Interviewer: The target is an OB-fold nucleic acid binding protein, tRNA/helicase-type, from a mine drainage metagenome.

Target: MPASTPPKTFISDLRPSHTVTIEASVVQLDPVREITQRDGTKKKVRSGRLKDETGEVSLVLWGNEVELVVEGDHVRIIHGWVKDYQGQPQISLGWTGKLEKL

Starting minibinder: NKKLRKKYRKIMKKLKKIIKKYKIKKLAEDNPYELDLIEEFIYLAENPKELKYQSLLFILKFIIKISKIIIKYLKELKKKNQ

Computed backbone of the complex, before any changes:
């Protein structure tokens, strides 16, 4: 329990291929979409944007995560996954990530 | 438990080697959800200190999830080689 909250990282300091803990506002959420992947698997997905005092980052929510937030929420993502998407960082929860509303 | 955590790290490194040997990332490239999980898993296998924030049960569940993905793609490879 006490070691479950790692230090926060500012959005301007995000690095791809790393886990991260951030605090940010949900400033944009796209409609929920369902995609069919090449292997026939269907998955819900929802894109959006997170903002803190240093910048903005793309957010992707998968599956049951797509209903966790609404625009205007203040959130903490703990152990989120950051990847490079088309030259820009993108954050998702991944396996290890948790989202808390603040 | 320090012993069990060390055992799980060894398992994760073995699974990373299997992912490389059979090019599972390439097989998963059209499944972005699975590809993200595989890449996160490889990162954690290479950076085990990041696992200190995760319970042992949560690590085991991730190992199981990745193993199921690997098995799925190994089965697909077997079918193509028949």

Designer: Every structure and effect on binding here is a computational prediction, not a measurement.

Interviewer: Would D30Q+Y53S+K65D likely compromise the binder's hold on the target?

Designer: Yes, a weaker hold is predicted. Q30 gives up a salt bridge to target R38, and the small S53 loses the tyrosine's contact with target P6 and only grazes H79. D65 still lies against target W95. No single edit can be blamed, and the start remains our reference.

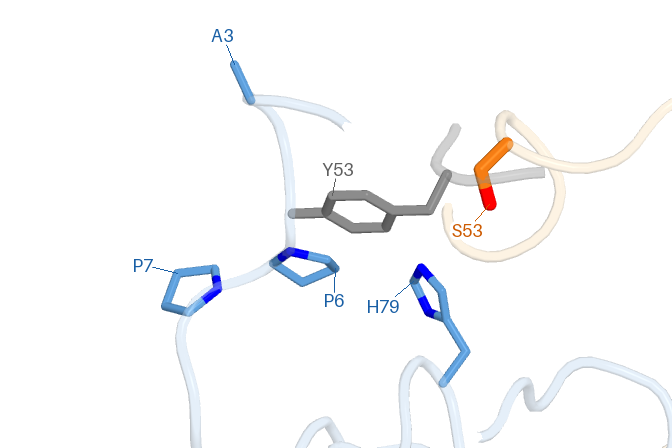
Y53S near target P6 and H79, with the old side chain gray, the new one orange and target residues blue. In every panel, a dashed line is a polar contact in that particular model; a bond that most other predictions lack is treated as absent in the text.

Interviewer: What happens to predicted affinity with P32V+K72R?

Designer: Predicted affinity holds about steady, so neither edit is kept. V32 retains contact with target W62 but leaves Q37, and R72 drops the salt bridge to target D39. A new bridge from binder E76 to target R38 may compensate.

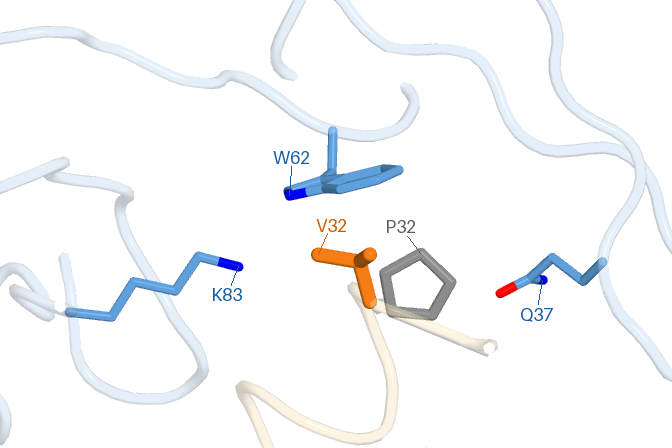
P32V with target Q37, W62 and K83.

Interviewer: Does E40Y+Q54Y+N81K weaken or strengthen modelled binding?

Designer: It greatly weakens predicted binding. In the reference, binder E40 hydrogen-bonds to target W95 and T96, binder Q54 touches that threonine, and binder N81 has no lasting contact. The variant cannot be placed reliably on the target, so its contacts are unknown.

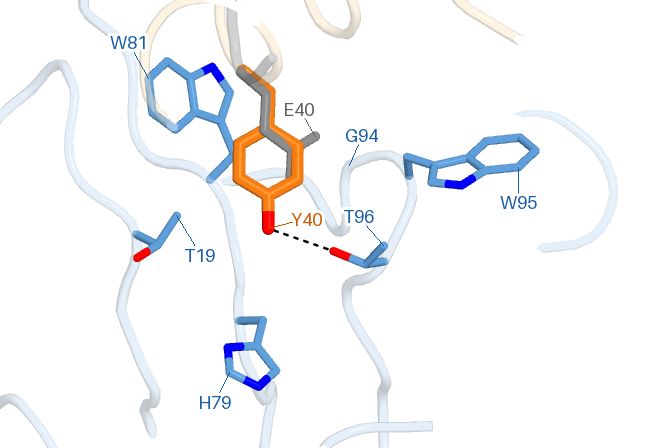
E40Y with target W81, G94, W95 and T96.

Interviewer: Is E34L+Q54S+F62W predicted to bind less well than the reference?

Designer: Yes, weaker binding is predicted. L34 removes a negative charge near target D39, and the binder's new W62 meets target W95 as the phenylalanine did. The shorter S54 nearly loses target T96, a possible cost that this step doesn't isolate.

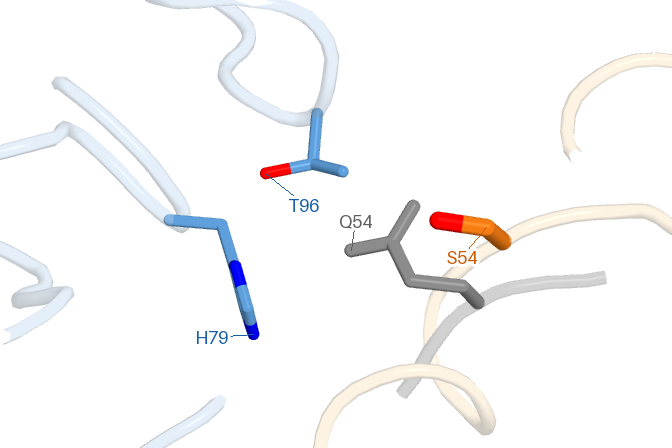
Q54S beside target H79 and T96.

Interviewer: Would K72E likely loosen the hold?

Designer: Unlikely; the hold is predicted to tighten. This helix 5 position loses its salt bridge to target D39 and only brushes R38. However, binder E34 now pairs with that arginine, Y73 rests against it and N31 bonds to its backbone, suggesting an indirect gain. This becomes the reference.

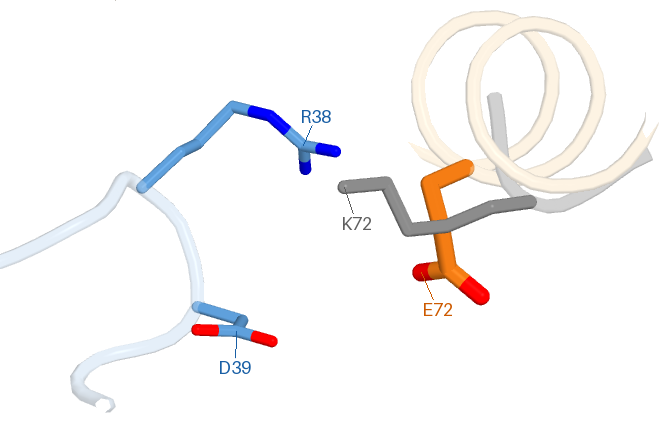
K72E beside target R38 and D39.

Interviewer: What happens to computed affinity when E34I is introduced?

Designer: Predicted affinity falls sharply. Isoleucine at this helix 3 position cannot keep the salt bridge to target R38 and finds no other steady partner. Binder N31 also loses its bond to that arginine's backbone.

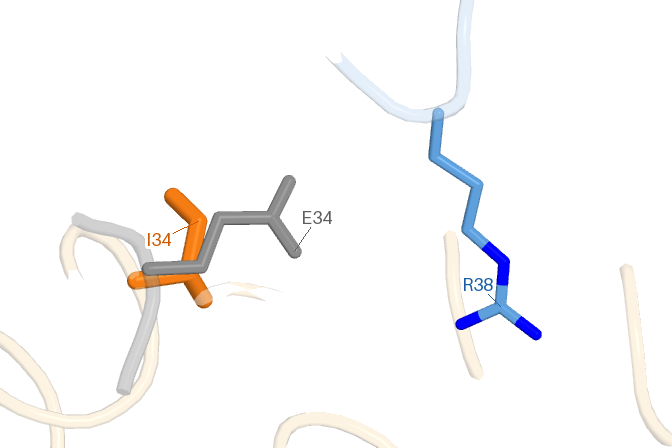
E34I beside target R38.

Interviewer: Does E34R weaken or strengthen predicted binding?

Designer: It weakens modelled binding. R34 pairs with target D39 instead of R38, and binder E72 ends up near that same aspartate, like charge against like. The replacement bridge may explain why arginine costs less than isoleucine. E34 stays.

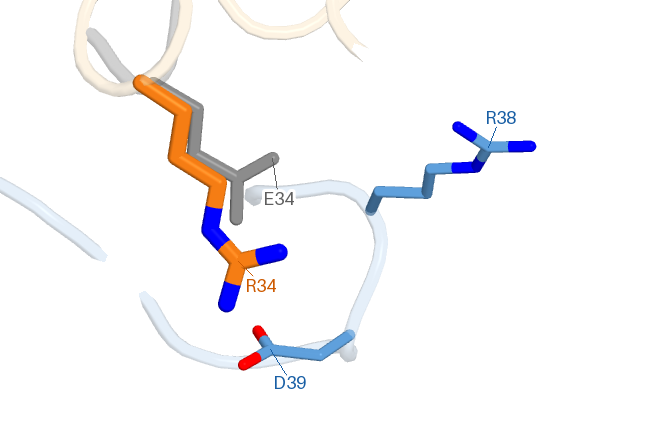
E34R with target R38 and D39.

Interviewer: Would R9K+N31D+F58E be expected to bind less well than the reference?

Designer: No, better binding is expected. E58 trades the phenylalanine's packing against target W95 and T96 for a salt bridge to target K98. D31 loses the bond to target R38's backbone, and position 9 stays off the interface. Binder E50 also gains hydrogen bonds to target T19 and H79. The credit can't be divided, and all three edits enter the reference.

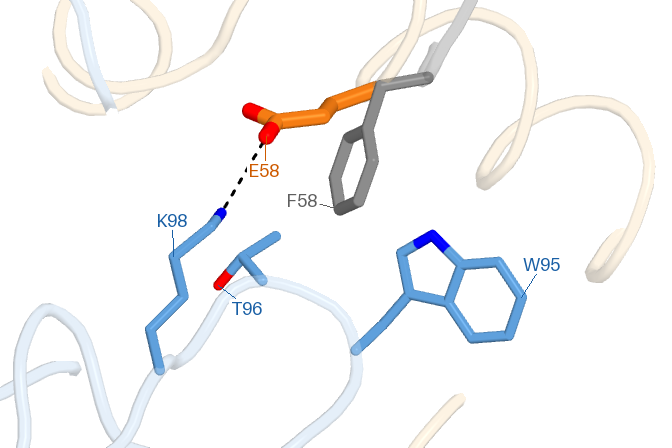
F58E with target W95, T96 and K98.

Interviewer: Is E40M+Y43T likely to compromise the hold?

Designer: Yes, severely, by prediction. Methionine fills the glutamate's place but cannot reproduce its hydrogen bonds to target W95 and T96. T43 keeps target W81 but lacks the ring's reach to S17, H18 and T19. Either loss could matter.

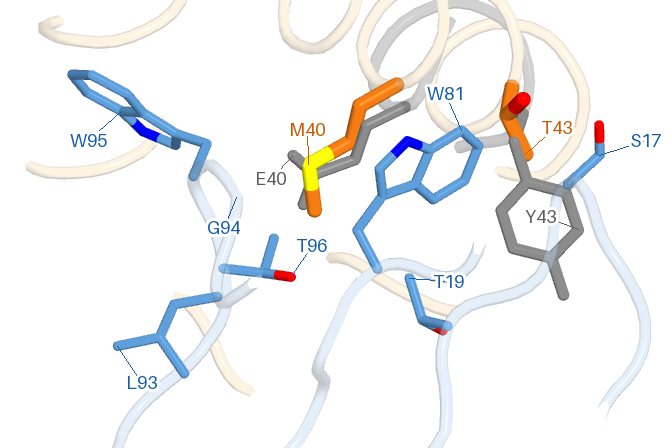
E40M+Y43T with target S17, T19, W81, W95 and T96.

Interviewer: How does predicted affinity respond to Q54L?

Designer: Computed affinity stays about level. Leucine in this binder loop still touches target T96, though the glutamine's bond to its backbone is gone, suggesting that bond is dispensable. The reference is unchanged.

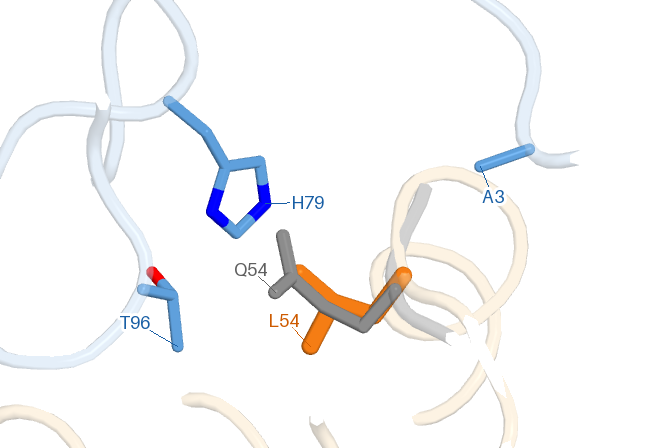
Q54L with target A3, H79 and T96.

Interviewer: Does P32W+Y33M+Y53M strengthen or weaken modelled binding?

Designer: It weakens predicted binding greatly. W32 adds contact with target Y85, and M33 keeps target K43 and W62. M53 retains target H79 but leaves S4, T5 and P6, while binder E50 loses its hydrogen bonds. These helix 4 losses are a plausible cause, though no edit is isolated.

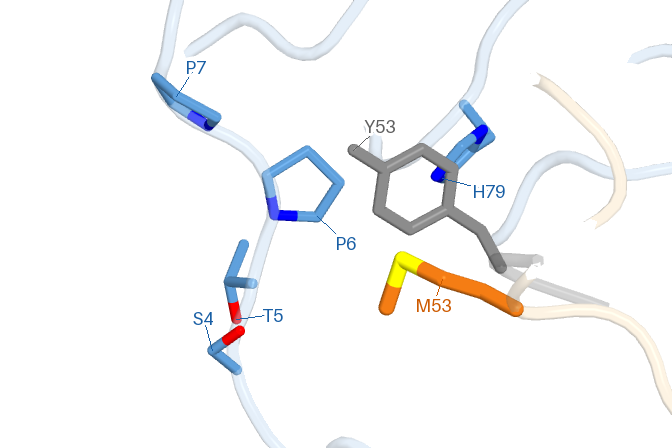
Y53M with target S4, T5, P6 and H79.

Interviewer: Is weaker binding predicted for E34K+E40L+Y53R?

Designer: Yes, much weaker binding is predicted. Position 34 makes only marginal contact before and after. L40 preserves packing but not the hydrogen bonds to target W95 and T96. R53 bonds to target H79 but abandons S4 through P6, and binder E50 loses its bonds to that histidine.

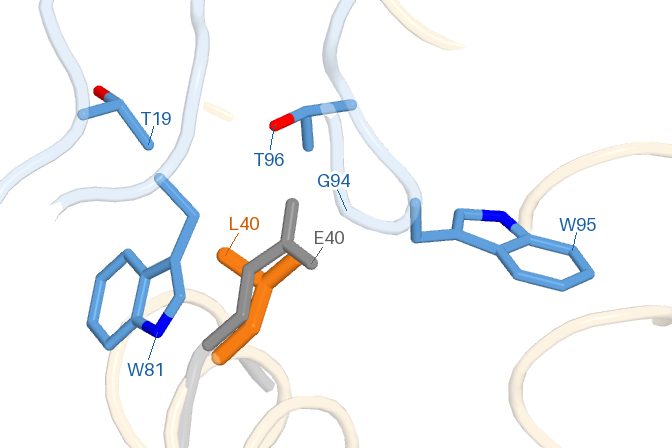
L40 from the edit E40L, with target W81, G94, W95 and T96.

Interviewer: Would P32Y+E50N likely compromise the hold?

Designer: Yes, the modelled hold is far weaker. Y32 loses the proline's fit against target W62. The shorter, neutral N50 merely skims target T19, where glutamate bonded to both T19 and H79. Both edits may contribute.

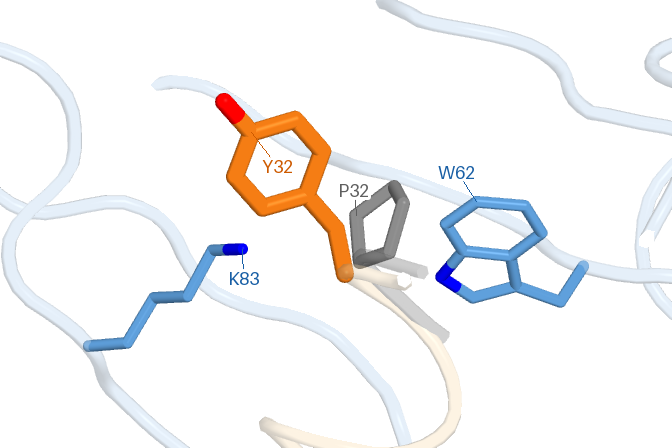
P32Y with target W62 and K83.

Interviewer: What happens to computed affinity with E50Y alone?

Designer: Predicted affinity drops steeply. The tyrosine makes no lasting contact, so the bonds to target T19 and H79 vanish, and binder Y53 slips off target T5. This step isolates position 50 and suggests that the site suits a carboxylate better than a bulky ring.

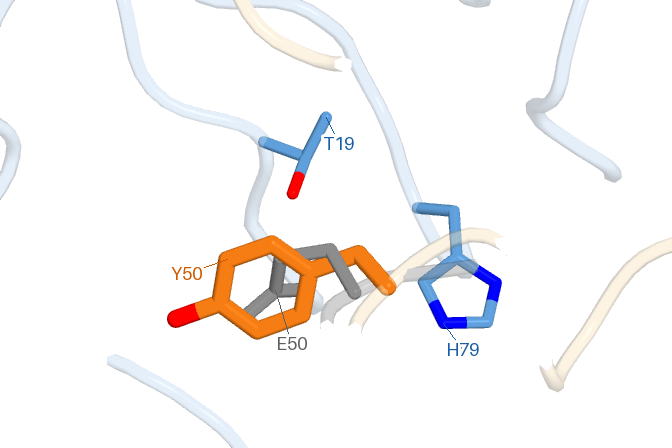
E50Y beside target T19 and H79.

Interviewer: Does Q54L+K61D weaken or strengthen modelled binding?

Designer: It strengthens predicted binding, and both edits join the reference. Where lysine hardly reached target W95, D61 rests against it and forms a hydrogen bond. L54 keeps contact with target T96 and, along with binder L44, now meets target H79, although binder E50 stops bonding to that histidine. Since Q54L alone was neutral, K61D probably supplies the gain, by itself or together with the leucine.

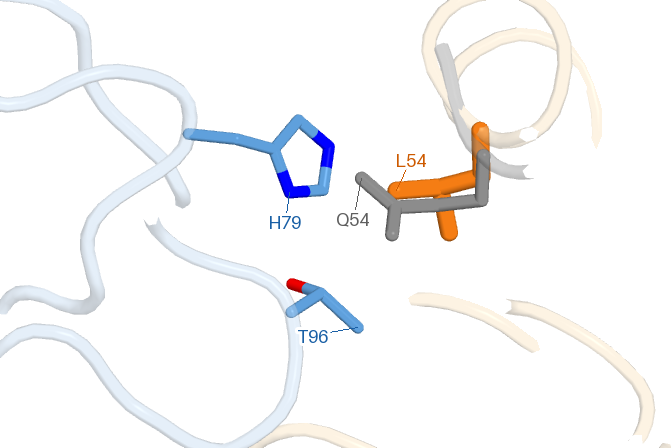
Q54L beside target H79 and T96.

Interviewer: Would Y33E+L54Y be expected to bind less well than this reference?

Designer: Yes, weaker binding is expected. E33 adds a salt bridge to target K43, and Y54 keeps the leucine's partners. But binder E40 loses its bonds to target T96, and binder L44 leaves target H79. The larger ring may crowd that area, though the edits aren't separated.

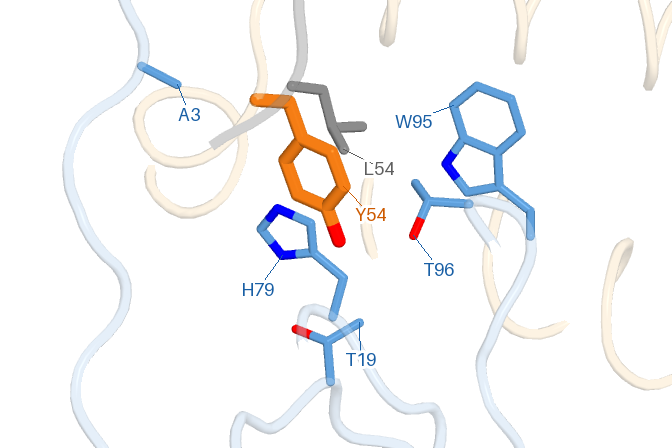
L54Y with target H79, W95 and T96.

Interviewer: Is E50F+Y73W likely to loosen the hold?

Designer: Yes, a looser hold is predicted, despite new salt bridges from binder E34 and E72 to target R38. W73 leans on that arginine as tyrosine did, while F50 cannot hydrogen-bond to target T19. That fits the other edits at position 50 without clearing Y73W.

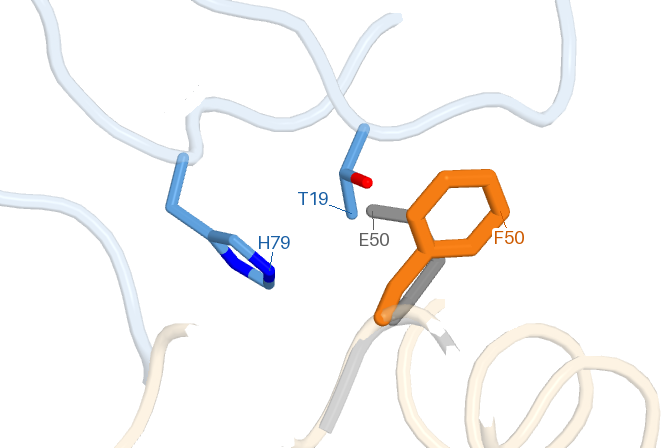
E50F beside target T19 and H79.

Interviewer: What happens to predicted affinity when D31E+E40D is introduced?

Designer: Computed affinity falls a long way. E31 gains a bond to target R38's backbone. D40 still bonds to target W95's backbone but no longer reaches T96, and binder E50 and D61 lose their hydrogen bonds too. Position 40 seems to need length as well as charge, although it never changes alone.

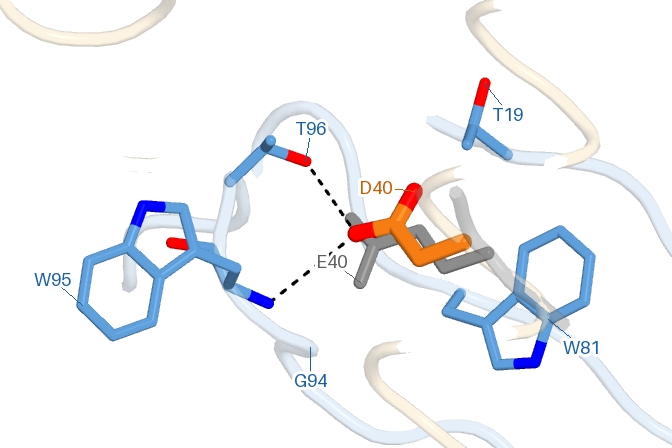
E40D with target W81, G94, W95 and T96.

Interviewer: Which design is best overall?

Designer: The one carrying R9K+N31D+Q54L+F58E+K61D+K72E. It is predicted to bind far better than the start, with a confidently modelled interface.

Its sequence: NKKLRKKYKKIMKKLKKIIKKYKIKKLAEDDPYELDLIEEFIYLAENPKELKYLSLLEILDFIIKISKIIIEYLKELKKKNQ

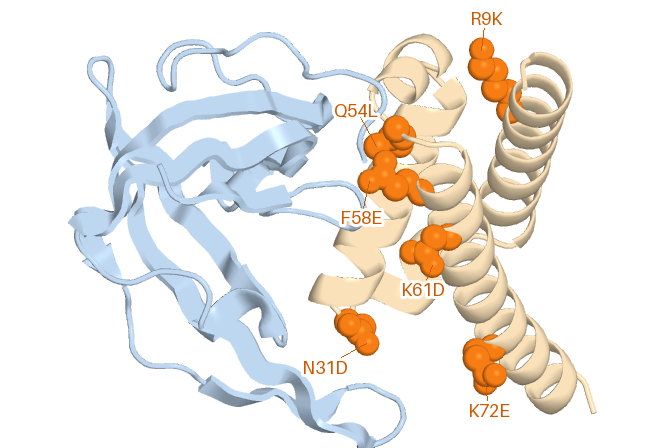
The final complex, with the target pale blue, the binder pale orange and side chains that differ from the start as orange spheres.

Interviewer: What does this target want from a binder?

Designer: The predictions favor a glutamate at binder position 40, lying against target W81 and bonding to W95 and T96. They favor surrounding that W95 with binder L37, F62 and K65, plus a hydrogen-bonding aspartate at 61. Glutamate also suits binder position 50, facing target T19, and position 58, facing target K98. Near target R38, acids are preferred at binder positions 34 and 72.

For packing, the best design keeps binder P32 and Y33 against target W62, Y43 across target S17 to T19, and Y53 along target S4 to P6, with leucine or glutamine acceptable at 54. Much of that evidence comes from combined edits. The predictions argue against shorter or uncharged residues at 40, aromatic rings at 50 or 54, hydrophobic or positive residues at 34, and giving up the tyrosines at 43 and 53.